Lessons from a minibinder designed against a CYTH domain-containing protein

The target was a CYTH domain-containing protein from Pseudomonadota.

Target sequence: MQEFEAKFSGFSLEKARKLLEVHGYQCVTPEKMMVRKSFHVKGNSNKWGRVRNEGDKITLTIKEITKDNDISGVQEAEVVINSFEEGESVLKMCGLYEVSFQETKREIWKKNDVEVMIDTWPGLRSFIEVESKDALTVQNACAELGLDYSHAMFGGVDVVYMKELNLPASYINKLSVITFKNPPKAAA

Starting binder: MDDDEDSERRELAQELFMRRFRKLQQAIKMAKSPRERQALARRKARLQEAYQRLMRRSRPFSN

All structures and binding effects described here were predicted from computer models, not measured.

Round 1 made the replacement F21R in the binder's first helix, where phenylalanine had packed against target Y149 and F154. This binder was predicted to bind far more weakly than the starting design, which remained the incumbent. It had no reliable pose. A charged, flexible arginine was probably a poor substitute for a nonpolar ring against those aromatic residues.

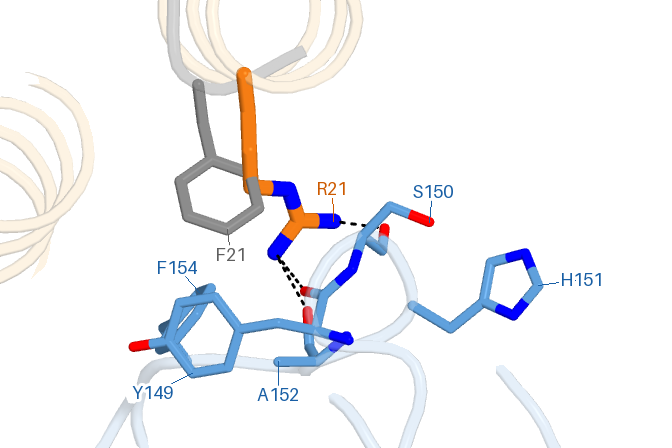
F21R, with the old side chain gray, the new one orange, and target residues including Y149 and F154 blue. Here and below, any dashes link polar atoms that lie close in one sampled model; a bond that most other predictions lack is treated as absent in the text.

Round 2 tried S62L in the binder's C-terminal tail, where serine had only grazed target S38, S100, Q102 and W121. Predicted binding improved, and the variant became the incumbent. Leucine packed against target W121, V157, D158 and I172, apparently filling a largely hydrophobic site that serine was too small and polar to use. Nearby, binder R59 gained a hydrogen bond to target H40, and the binder's F61 backbone gained one to target Q102.

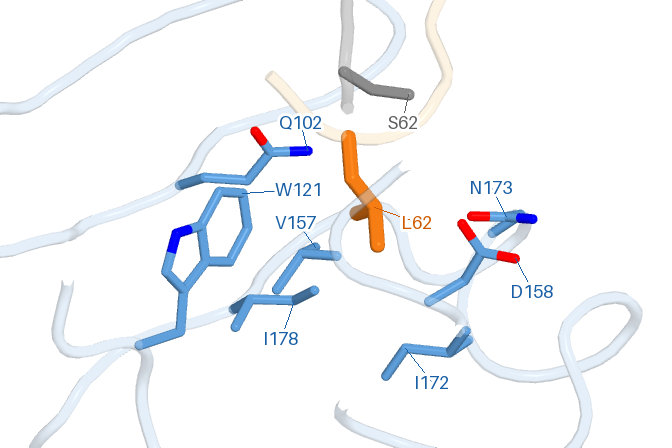
S62L with target residues including W121, V157, D158 and I172.

Round 3 combined Q25V and A41L. Binder Q25, in the first helix, had packed on target S150, while A41, in the second, had lightly touched target L136 and Q139. The modelled effect was strongly detrimental, and the pair was dropped. No trustworthy pose emerged. Valine, a weaker helix former, or crowding by leucine could have been responsible, but their effects were not separated.

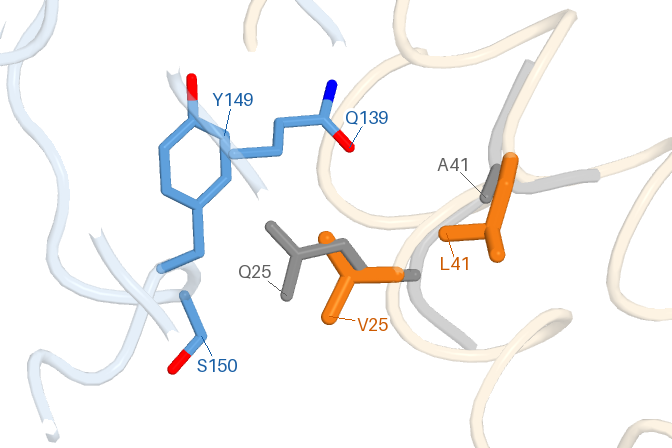
Q25V and A41L laid onto the earlier design's pose, with target Q139, Y149 and S150.

Round 4 paired F17A with A41T. Binder F17 had packed against target F154, and A41 lay at the edge of target L136 and Q139. Predicted affinity fell far below the incumbent's, and neither replacement was kept. The model could not place this binder with confidence. Removing an aromatic contact was a plausible cause, although the branched threonine might also have disturbed its helix.

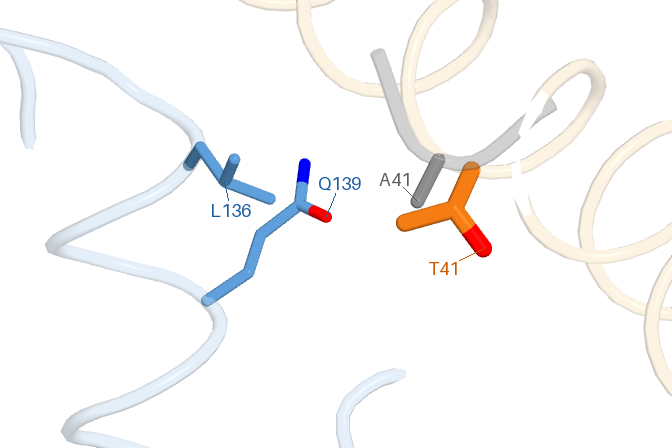
A41T with target L136 and Q139.

Round 5 tested R56T in the second helix, where arginine had brushed target Q2, E3, W48 and V74. The outcome was a predicted loss of binding, so arginine stayed. Threonine made no lasting contact, and the tail lost R59's packing on target H40 and backbone hydrogen bonds to target Q102 and R36. The long, positive arginine may have helped hold this end of the binder near the acidic target E3.

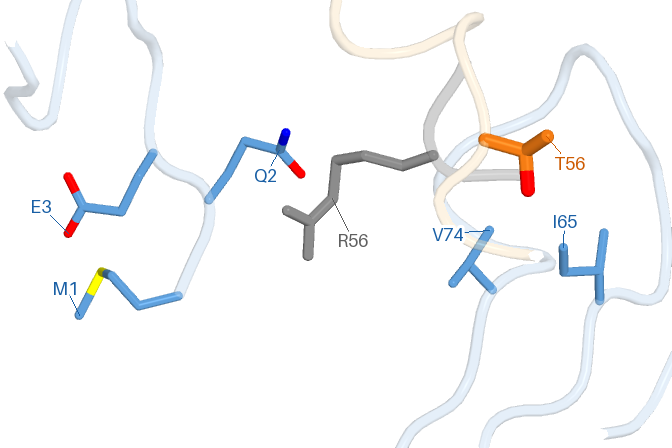
R56T with target residues including Q2, E3 and V74.

Round 6 introduced S7Y in the first helix, at a serine with no consistent target contact. This binder was predicted to bind much more weakly than the incumbent and was set aside. Tyrosine packed on target A169 and S170, and binder M18 and K44 gained contacts, while the tail lost hydrogen bonds to target H40 and Q102. This mixed exchange did not explain the size of the decline.

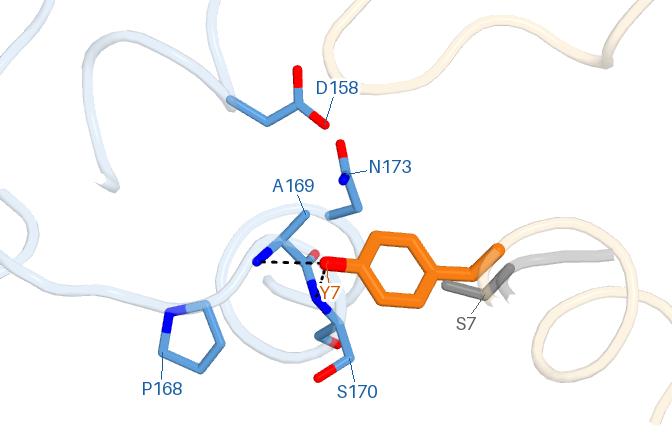
S7Y with target residues including A169, S170 and N173.

Round 7 returned to F21R, now alongside S62L, again replacing the ring that lay against target Y149 and F154. Computed binding deteriorated sharply, and the incumbent stood. Once more there was no dependable pose, suggesting that the improved tail could not compensate for a charge at this aromatic patch.

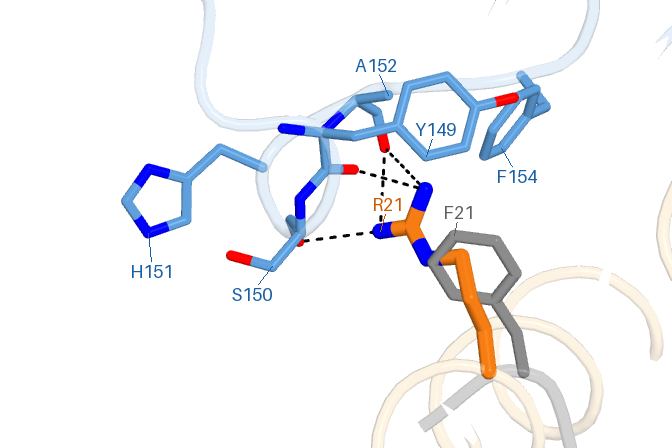
F21R with target residues including Y149, S150 and F154.

Round 8 made E49D in the second helix. Glutamate had packed on target F4 and A135 and hydrogen-bonded to the A135 backbone, despite lying near the like-charged target D134. The predicted effect was severely detrimental, so glutamate was retained. The pose became uncertain. Aspartate kept the charge but was shorter by a methylene and less suited to a helix, so it probably could not reproduce the packing and hydrogen bond.

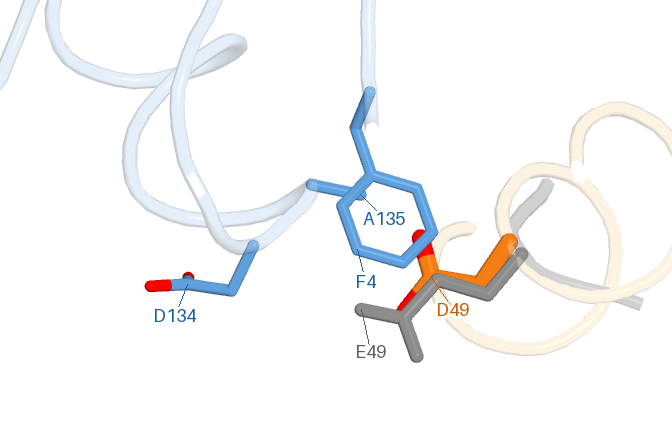
E49D with target F4, D134 and A135.

Round 9 tried K44R, also in the second helix, where lysine had packed on target Y149. Predicted affinity rose above the incumbent's, and K44R was carried forward with S62L. Arginine kept that contact, while also packing on and hydrogen-bonding to target Q139. Binder Q48 gained a hydrogen bond to the same glutamine. The broad guanidinium group seemed well suited to serving both an amide and a ring, evidently outweighing lost tail contacts with target H40 and Q102.

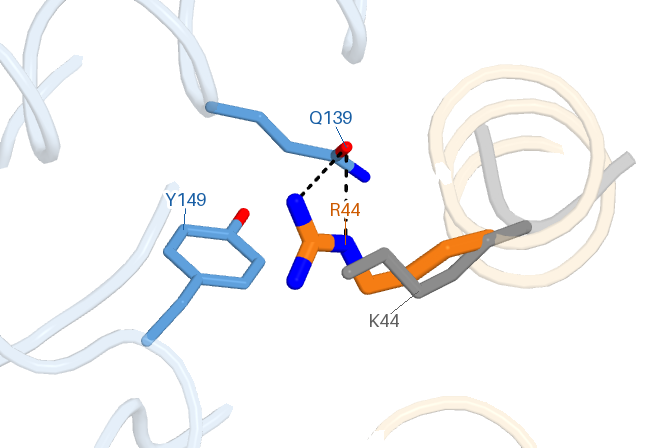
K44R with target Q139 and Y149.

Round 10 combined R59K and F61M, at tail positions that had no stable target contact in the incumbent. The outcome was no real change in predicted binding, and the pair was not adopted. Lysine hydrogen-bonded to the target S45 backbone and packed on target S45, W48 and I65. Methionine grazed target R36, and binder R56 gained packing on target E3. Contacts made by a flexible tail may simply have been worth little here.

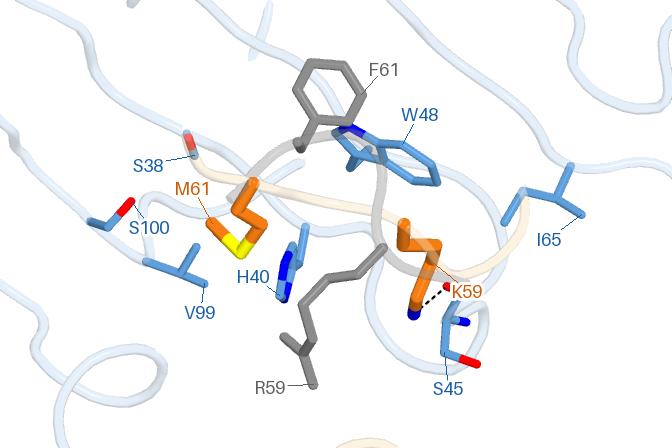
R59K and F61M with target residues including S45, W48 and I65.

Round 11 paired Q14E with F61Y. Binder Q14, in the first helix, had lightly touched target F154 and V159, while F61 had no steady partner. This variant was predicted to bind far more weakly than the incumbent and was discarded. It yielded no credible pose. A new charge beside nonpolar target residues might have been costly, but a contribution from tyrosine could not be excluded.

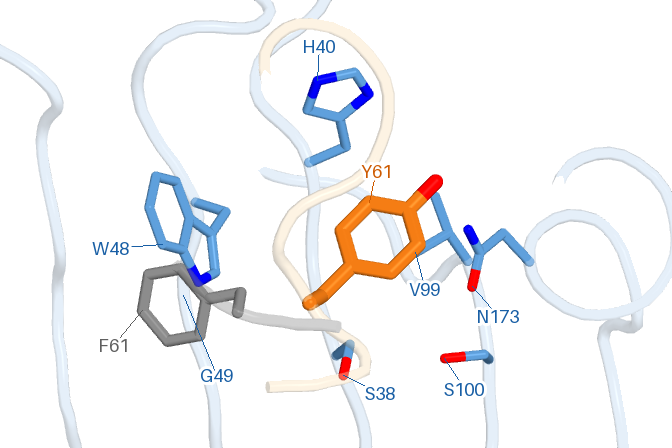
F61Y with target residues including H40, W48, V99 and N173.

Round 12 brought together S7Y and F61P, replacing binder residues that both lacked persistent contacts. Modelled binding improved, and both joined S62L and K44R in the incumbent. Proline packed on target N173, which tyrosine only skimmed. Binder R59 regained its hold on target H40 and L62 gained packing on target V99, although Y51 lost its packing on target F154. Proline may have stiffened the tail in a useful shape. However, it was never tested alone, and S7Y's earlier decline had come without K44R, so neither replacement could take sole credit.

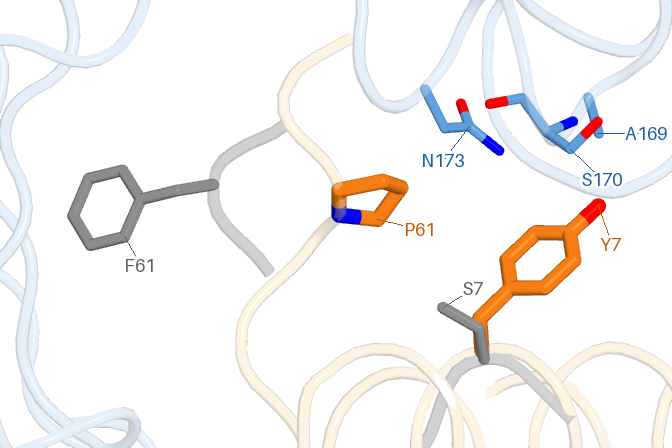
F61P and S7Y, with the old binder laid onto the new pose, beside target A169, S170 and N173.

Round 13 tested M55D with R59P. Binder M55, in the second helix, had no regular contact, whereas R59 had hydrogen-bonded to target H40 and packed on target H40, S45 and W48. The computed effect was highly detrimental, and the incumbent was unchanged. No convincing pose was found. Proline could not supply arginine's reach or hydrogen bond, and aspartate might have weakened the helix, so either could have been responsible.

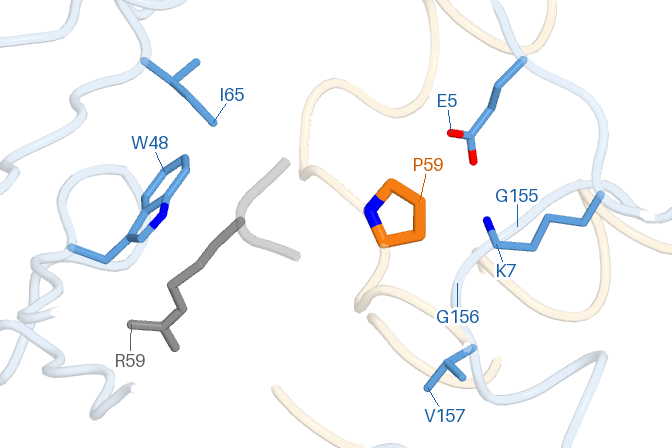
R59P laid onto the earlier design's pose, with target residues including W48, I65 and V157.

Round 14 made A45L in the second helix, where alanine had packed on target A135 and L136. Predicted affinity declined steeply, so alanine stayed. Leucine touched the same residues, but the pose shifted. Binder R44 lost its packing on target Q139 and Y149, and Q48 lost its hydrogen bond to the target E5 backbone. The first helix picked up contacts with target D158, A169 and N173. The larger side chain probably wedged a snug part of the interface apart.

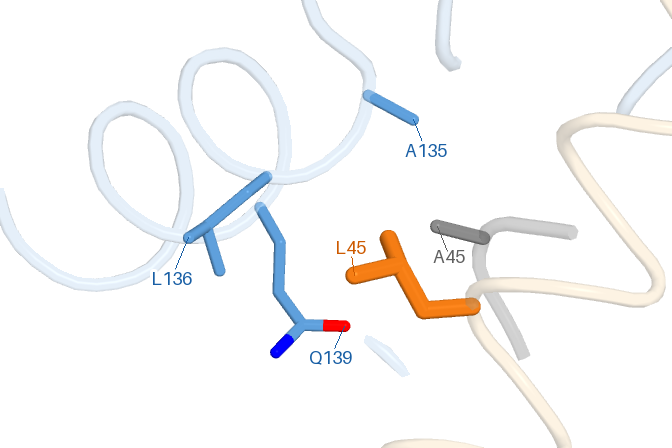
A45L with target A135, L136 and Q139.

Round 15 tried D6R near the binder's N-terminus, where aspartate had no sustained contact. The outcome was a predicted loss of binding, and the replacement was rejected. Arginine only grazed target S45 and N46, while binder R59 lost its contacts with target H40 and S45. The added positive charge may have displaced R59 from that region.

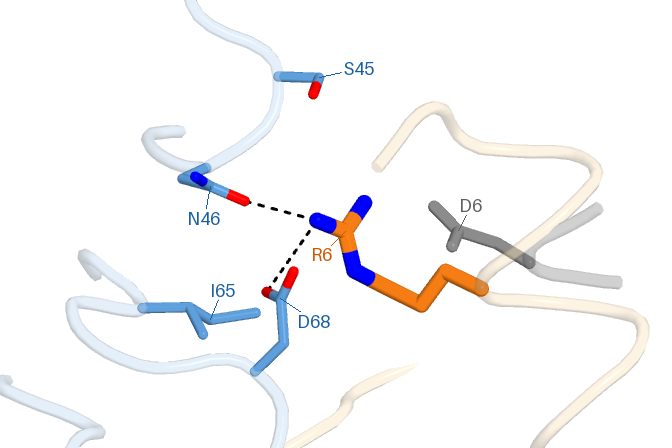
D6R with target residues including S45 and N46.

Round 16 introduced R10Y in the first helix, at an arginine without a fixed target partner. This binder was predicted to bind more weakly than the incumbent and was not kept. Tyrosine hydrogen-bonded to target D158, but binder N63 lost hydrogen bonds to target Q102 and to the backbone of target I172 and L175. The new bond apparently did not make up for loosening the tail's end.

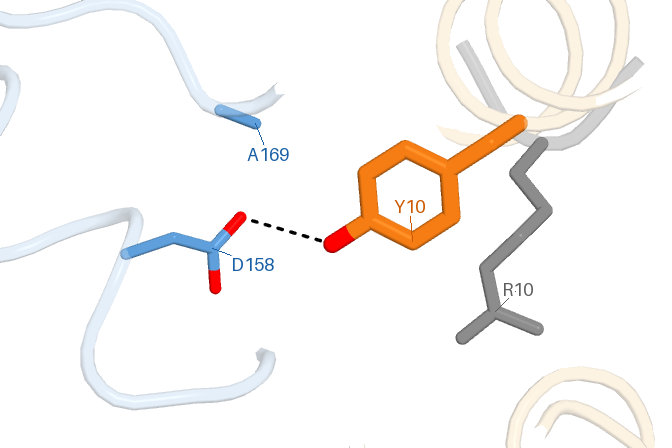
R10Y with target D158 and A169.

The best design overall came from round 12 and carried S7Y, K44R, F61P and S62L. It had a confidently modelled interface and was predicted to bind far better than the starting design.

Final binder: MDDDEDYERRELAQELFMRRFRKLQQAIKMAKSPRERQALARRRARLQEAYQRLMRRSRPPLN

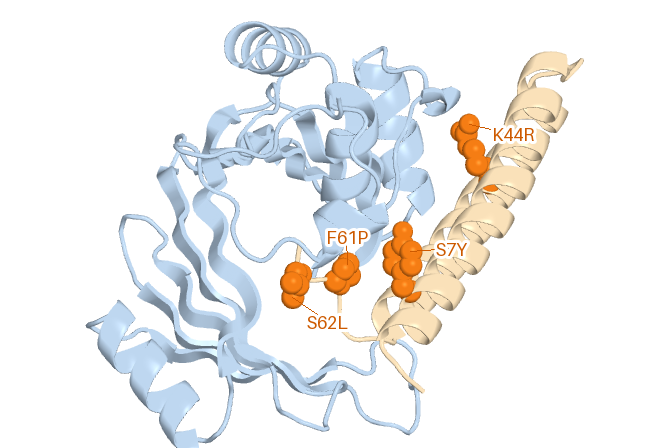
The whole final complex, with the target pale blue, the binder pale orange, and side chains that differ from the start as orange spheres.

For this target, the predictions favored an aromatic ring at binder position 21 against target Y149 and F154, probably supported by binder F17. In the second helix, they favored arginine at 44 for target Q139 and Y149, a small alanine at 45 against target A135 and L136, and glutamate's reach at 49. Arginine at 56 was also preferred, and it formed a salt bridge with target E3 in the final model. Binder Q48 and Q52 hydrogen-bonded to the target E5 backbone, though neither was varied.

In the binder's tail, the predictions favored hydrophobic leucine at 62, which finally lay against target V99, S100 and K174, and proline at 61 when accompanied by Y7. Binder R59 and N63 supplied hydrogen bonds on either side. The models argued against a positive charge at 21, bulk at 45, and shorter side chains at 49 or 56. They also argued against lone replacements at 6, 7 or 10, where each new contact came with losses in the tail.